User: The target is an AAA+ ATPase domain-containing protein from Arachidicoccus soli, and the binder is a nanobody, with each chain numbered sequentially.

Target sequence: MKERDFKHLPDMSDDWKNTFGEIPNSFIMLAFGDSGNGKSSFIMQIIREIMHLGTILYVALEEGISATVQRNINRAFAEDEYYTNIRFTDHTSNYETLFDYLKGRNRERFIIIDSLQYWDIDYRKYKRLKEAFPRKSFIFISHAEGKRPSGKTGINIYYDATVKVFVSHYVAHIISRGGRISNYVIWEAGALQHFGKKELNKLIKAKN

Starting nanobody: EVQLVESGGGLVQAGGSLRLSCVASGINVRRRALAWYRQPPGNERDWVATIIGKRLFYADSVKGRFTVSRDNAKNTLYLQMNSLEPEDTATYYCWDIGNDIWGQGTLVTVSS

Folding the sequences together gives this model.
Amino acid sequence: MKERDFKHLPDMSDDWKNTFGEIPNSFIMLAFGDSGNGKSSFIMQIIREIMHLGTILYVALEEGISATVQRNINRAFAEDEYYTNIRFTDHTSNYETLFDYLKGRNRERFIIIDSLQYWDIDYRKYKRLKEAFPRKSFIFISHAEGKRPSGKTGINIYYDATVKVFVSHYVAHIISRGGRISNYVIWEAGALQHFGKKELNKLIKAKN
Amino acid sequence: EVQLVESGGGLVQAGGSLRLSCVASGINVRRRALAWYRQPPGNERDWVATIIGKRLFYADSVKGRFTVSRDNAKNTLYLQMNSLEPEDTATYYCWDIGNDIWGQGTLVTVSS
């Protein structure tokens, strides 16, 4: 039986390919982890990998467009890099407002929700959003409870997502399409401090 | 009003070279994320190259053969195409990603 060909994201870096394999043009990613473990830095690295393919909407629900968010952006992007295809907002904060916004012309290809805990949705609303915009990709950021996403909606999105990313101690632990497992070091010095060289090398080499 | 105008297309023999231009108005090319796309006859638009600040991105099919660049003084985006192949035959478009503004396109035909 011949496998169907699906269009995948073009021209991704070697790091991306080693981390995620081949991901569909339209994907759902759930990135979850505790504060201070590199989650924001990881998301900015994702943005740098995908921004050449289209516009990005970052919905800053948890902190709004704050000094902290601005510092993360400035750290992630050089001053002379113009991020004219990335839009940051906190005024599309409720589900229906975002839904209606995304139906308009000039609307973004990649939507980042930071975070699920500050977005009043259940799984039905999530599925409606996914089904309404099959050509867009969504990246949901969530708090963690241990090694799982926080809350019922987070857990349900986890099982539906194309890519699941647990961020802990500056390492992204990734499960992607087909159960593919990989680990990505977000910040080497921080990860080394926690894991030590031997354990970190094991994590880098772990694959299924 | 943002406007993008491509030029420099034409007929060229396989193995040859061509440089496309995209002259912009209403924006500063230095400050934009700008891309080249191409539409082969009877097909959908395919991504070719993107320039964002100092970062350059190329589709696998054109790496090593095509170069995207800009001239800020002339407010112009360029696509230098070398070692052209018949599969490069397409209408080439420039795109201001953030404004979602496309040029009218310029036709490149590569003959055997």

Expert: All structures and binding outcomes here are predictions, with no experimental measurements behind them.

User: How would binding shift if the nanobody took on Arg32 to Asn and Arg55 to Ser?

Expert: It is predicted to weaken sharply. In the parent sequence, Arg32 in CDR1 rests against target Thr84, while Arg55 in CDR2 lies along target Glu81 and hydrogen-bonds to the backbone of target Arg48. Shorter side chains may not reach these partners, but the variant has no reliable pose to confirm that.

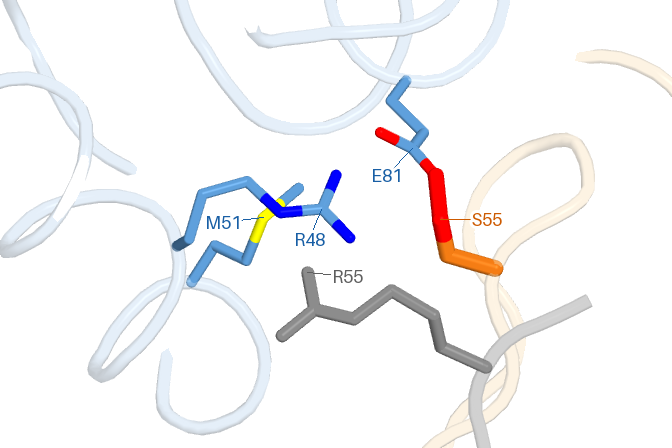
Arg55 to Ser near target Arg48, Met51 and Glu81, with the old side chain gray, the new one orange and target residues blue. The close-ups each come from a single predicted structure, whose polar contacts are dashed; the text goes by what most predictions agree on, which may be fewer bonds.

User: With Arg31 to Lys and Gly98 to Asp, is binding tightened or loosened?

Expert: Greatly loosened, by the look of the prediction. Arg31 only grazes target Tyr82 and Thr84, and lysine keeps its charge. Gly98 in CDR3 skims target Thr55, Thr84, Asn85 and Arg87, where aspartate may be hard to accommodate. The variant's placement is too uncertain to tell.

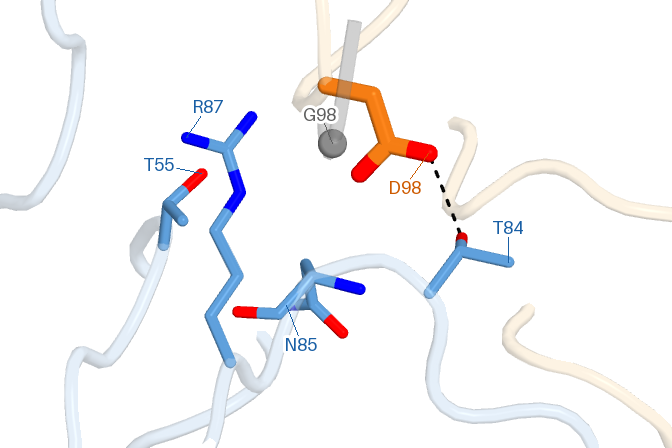
Gly98 to Asp near target Thr55, Thr84, Asn85 and Arg87.

User: Would Arg30 to Tyr, Phe57 to Ser and Gly98 to Leu strengthen the grip?

Expert: No, the predicted grip is far weaker, with no dependable pose. Arg30 has no stable contact to lose, but serine removes the Phe57 ring that lies against target His52. Leucine also adds bulk at 98, so either could be responsible.

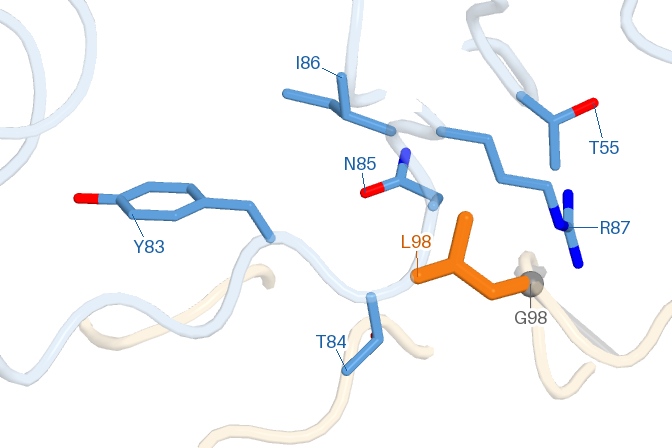
Gly98 to Leu, overlaid on the parent's pose, near target Thr55, Thr84, Asn85 and Arg87.

User: State how Ala33 to Ser, Ile52 to Tyr and Arg55 to Gln alter the interaction.

Expert: The predicted interaction is greatly diminished. In the parent, Ala33 touches target Asn85, and Ile52 nestles against target Met51 and His52. Tyrosine may crowd that spot, and glutamine lacks the reach of Arg55, but no convincing pose emerges to distinguish these explanations.

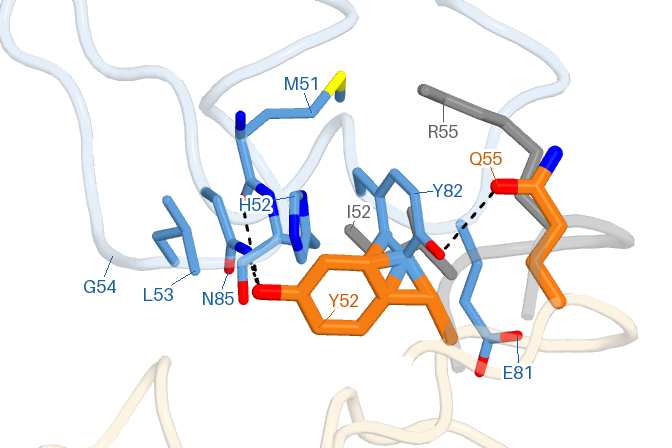
Ile52 to Tyr and Arg55 to Gln near target Met51, His52 and Glu81.

User: I'm worried Asn28 to Asp, Arg31 to Tyr and Phe57 to Val might wreck binding. Should I be?

Expert: Yes, binding is predicted to worsen. Position 28 makes no lasting contact either way, and Tyr31 gains a backbone hydrogen bond to target Thr84. Val57 still meets target His52, though its smaller surface may cover that ring less well.

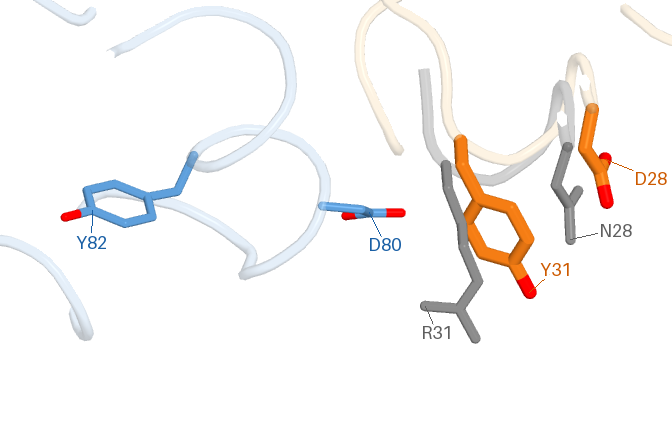
Arg31 to Tyr and Asn28 to Asp near target Asp80 and Tyr82.

User: Is the variant with Ala59 to Tyr and Gly98 to Gln predicted to bind less well than the parent sequence?

Expert: Yes, weaker binding is predicted. Position 59 goes from brushing target Asp11 to leaning on target Pro10. Gln98 presses on target Thr84 and makes a backbone hydrogen bond to target Arg87. These added contacts don't explain the decline, and the starting sequence remains the parent.

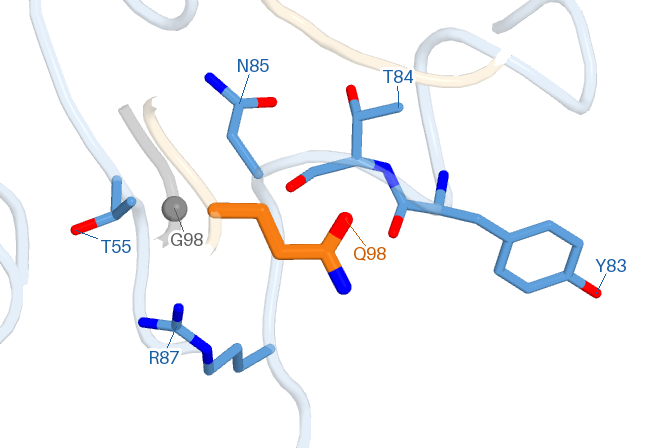
Gly98 to Gln near target Thr55, Thr84, Asn85 and Arg87.

User: How would binding shift with Ile97 to Met and Asp100 to Asn?

Expert: It is predicted to strengthen, and both CDR3 changes enter the parent sequence. Met97 keeps isoleucine's contacts with target Gly54 and Asn85. Asp100 simply rests on target Asn106, whereas Asn100 hydrogen-bonds to its backbone, plausibly because an amide can donate a hydrogen bond that a carboxylate cannot. The binder's Trp95 also settles against target Thr55. Neither change can be credited alone.

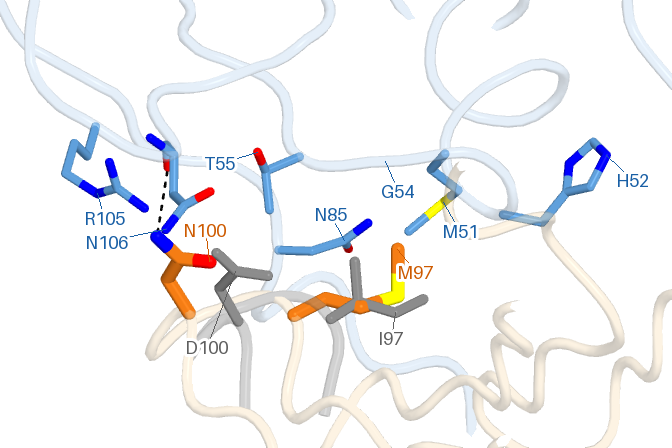
Ile97 to Met and Asp100 to Asn near target Gly54, Thr55, Asn85 and Asn106.

User: Do Arg31 to Phe and Asn100 to Thr tighten or loosen binding?

Expert: Seemingly neither in the prediction, so the parent stays. Phe31 lies against target Tyr82, as arginine now does. Thr100 touches target Asn106 and hydrogen-bonds to it through the binder's backbone. Both positions appear to have some latitude.

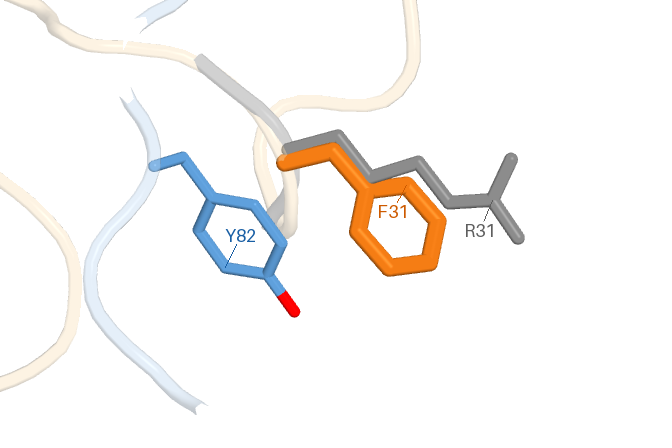
Arg31 to Phe beside target Tyr82.

User: Would Arg30 to His and Phe57 to Ile strengthen the grip?

Expert: No, they are expected to weaken it substantially. Position 30 loses a faint touch on target Tyr82. Phe57 spans target Asp11 and His52 in this parent, but isoleucine reaches only His52. The binder's Tyr58 loses its backbone hydrogen bond to Asp11, and its Lys54 loses a salt bridge to target Asp80. A branched side chain may be a poor substitute for the flat ring.

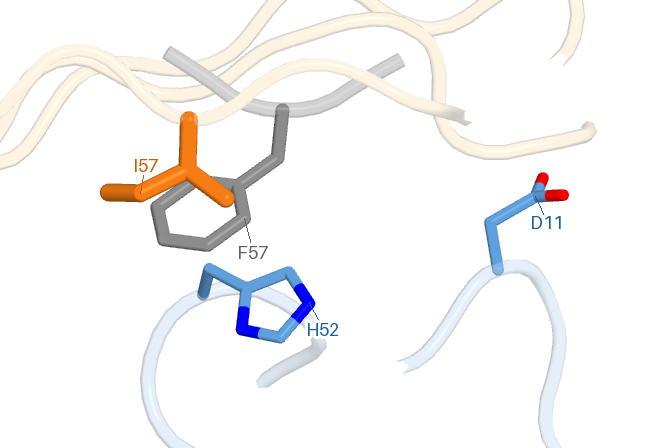
Phe57 to Ile near target Asp11 and His52.

User: State how Phe57 to Leu and Asn100 to Asp alter the interaction.

Expert: The modelled interaction is much diminished. Leu57 keeps target His52 but lets go of target Asp11, which also loses its bonds to the binder's Tyr58 and Lys63. Restoring Asp100 gives up the hydrogen bond to target Asn106. Two separate anchors seem to suffer together.

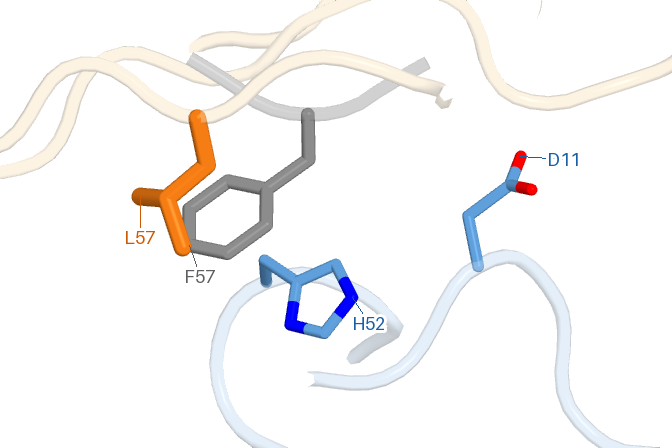
Phe57 to Leu near target Asp11 and His52.

User: Should I worry that Arg55 to Lys and Gly98 to Lys might wreck binding?

Expert: Yes, binding is predicted to worsen severely. Lys55 stays beside target Glu81 but loses the hydrogen bond to the backbone of target Arg48, while remaining near that residue's positive charge. Lys98 makes only glancing contacts. The pose shifts, and the binder's Arg32 and Ala33 lose their hold on target Thr84. Charge alone may not replace arginine's hydrogen-bonding group.

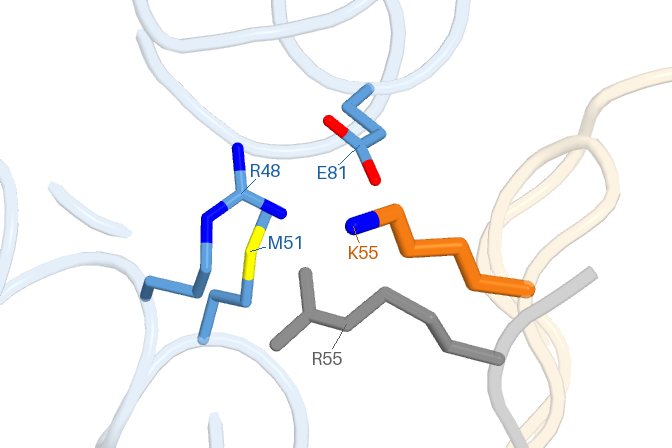
Arg55 to Lys near target Arg48, Met51 and Glu81.

User: Is the variant with Phe57 to Leu and Tyr58 to Met expected to bind less well than the parent sequence?

Expert: Yes, much weaker binding is predicted. Leu57 again holds target His52 without target Asp11. Met58 has no consistent contact, whereas Tyr58 bonds to Asp11 through its backbone, so these side chains may help position the chain. The binder's Asp60 gains a backbone bond to Asp11, but also brings a like charge close.

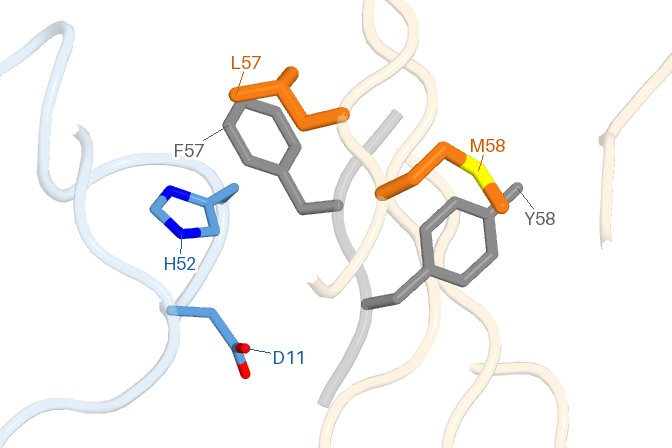
Phe57 to Leu and Tyr58 to Met near target Asp11 and His52.

User: How would binding shift if the nanobody took on Ile52 to Val and Phe57 to His?

Expert: It is expected to weaken, leaving the parent unchanged. The shorter Val52 keeps target Met51 but no longer reaches target His52. His57 preserves both of phenylalanine's contacts and adds a hydrogen bond to target Asp11. That makes valine the likelier cost, though the pair doesn't isolate it.

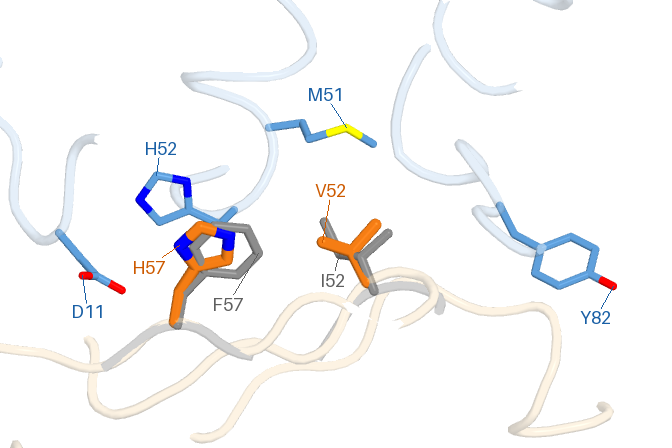
Phe57 to His and Ile52 to Val near target Asp11, Met51 and His52.

User: With Lys54 to Arg and Arg55 to Gln, is binding tightened or loosened?

Expert: Heavily loosened, the prediction suggests, and no trustworthy pose forms. Lys54 makes a salt bridge with target Asp80, which arginine could in principle keep. Suspicion falls more on losing Arg55 and its contacts with target Arg48 and Glu81.

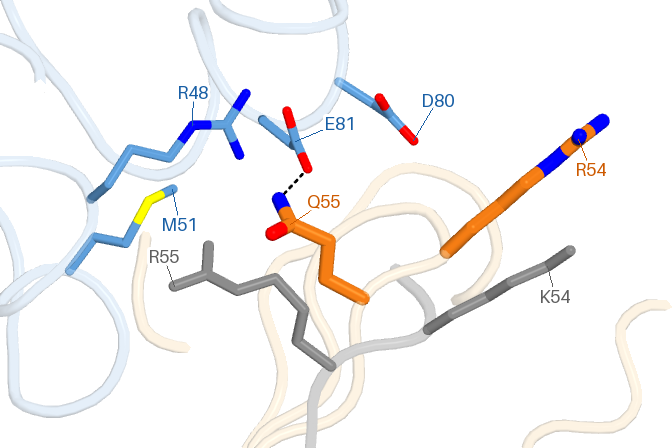
Arg55 to Gln and Lys54 to Arg near target Arg48, Asp80 and Glu81.

User: Would Arg55 to Tyr and Gly98 to Ser strengthen the grip?

Expert: No, the computed grip weakens a great deal. Tyr55 only brushes target Arg48 and Glu81, without arginine's hydrogen bond. Ser98 gains hydrogen bonds to target Thr84, but the nanobody shifts and its Lys54 parts from target Asp80. The new bonds apparently cannot compensate.

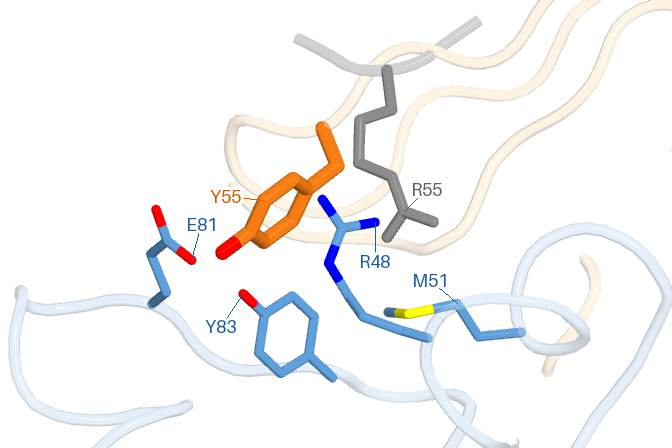
Arg55 to Tyr near target Arg48, Glu81 and Tyr83.

User: State how Ala33 to Ser and Gly53 to Ser alter the interaction.

Expert: The predicted interaction is enhanced, and both changes join the parent sequence. Ser33 keeps alanine's backbone bond to target Thr84 and adds hydrogen bonds to Thr84 and target Asn85. Gly53 merely skims target Asp80 and Tyr82, whereas Ser53 sits against Tyr82 and bonds to it through the binder's backbone. Small polar side chains seem to suit this polar loop. Ser33's earlier poor showing may therefore reflect the changes accompanying it at 52 and 55.

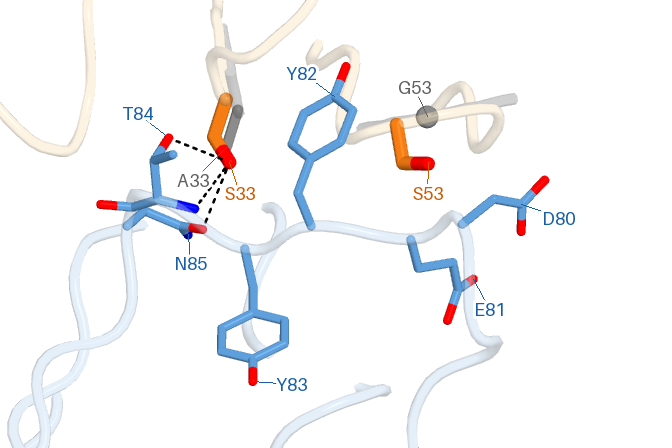
Ala33 to Ser and Gly53 to Ser near target Asp80, Tyr82, Thr84 and Asn85.

User: I'm worried Arg30 to Ser, Arg31 to Lys and Phe57 to His might wreck binding. Should I be?

Expert: No, they are predicted to enhance it, and all three are kept. Position 30 loses a backbone hydrogen bond to target Tyr82, while Lys31 grazes target Tyr82 and Thr84 as arginine does. His57 keeps a ring against target His52 and adds a hydrogen bond to target Asp11, this time with the binder's Ile52 retained. The binder's Arg55 also gains contact with target Arg48. Histidine is a plausible source of the gain, though it is never tested alone.

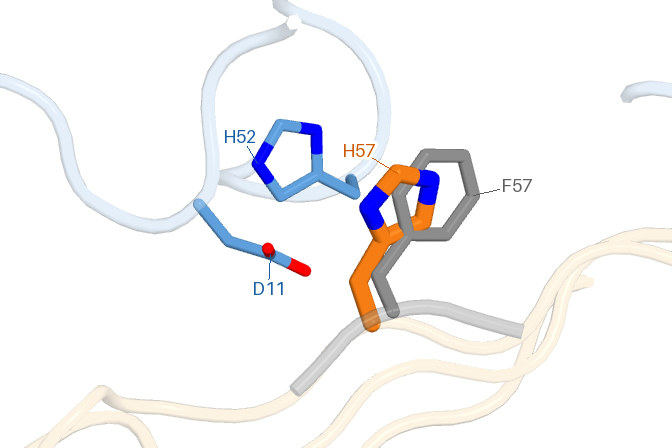
Phe57 to His near target Asp11 and His52.

User: Which design comes out best, and what does this target want from a binder?

Expert: That last variant is best, with a confidently modelled interface and far better predicted binding than the start. It carries Ser30, Lys31, Ser33, Ser53, His57, Met97 and Asn100.

Final sequence: EVQLVESGGGLVQAGGSLRLSCVASGINVSKRSLAWYRQPPGNERDWVATIISKRLHYADSVKGRFTVSRDNAKNTLYLQMNSLEPEDTATYYCWDMGNNIWGQGTLVTVSS

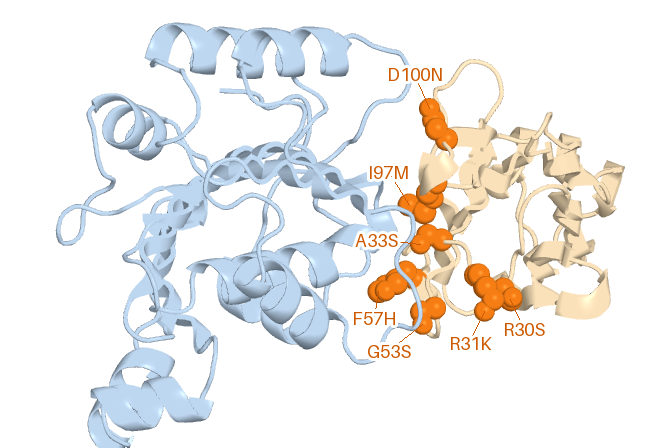
The final complex, with the target pale blue, the binder pale orange and side chains that differ from the start as orange spheres.

The predictions favor covering the target's helical Met51, His52 and Leu53 with the binder's Trp47, Thr50, Ile52 and a ring at 57. Histidine there also bonds to target Asp11, alongside the binder's Tyr58 backbone and Lys63.

Along the target loop from Asp80 to Asn85, they favor small polar serines at binder positions 33 and 53, with Arg32 against target Thr84. The binder's Arg55 links the backbone of target Arg48 to a salt bridge with target Asp80. In CDR3, they favor Trp95 and Met97 against target Thr55, Gly54 and Asn85, and a neutral polar residue at 100 for target Asn106. Binder positions 30 and 31 look more forgiving.

The predictions disfavor replacing Arg55 or Gly98, resizing Ile52, or putting a side chain without a ring at 57, although each of these is seen only in combination with other changes.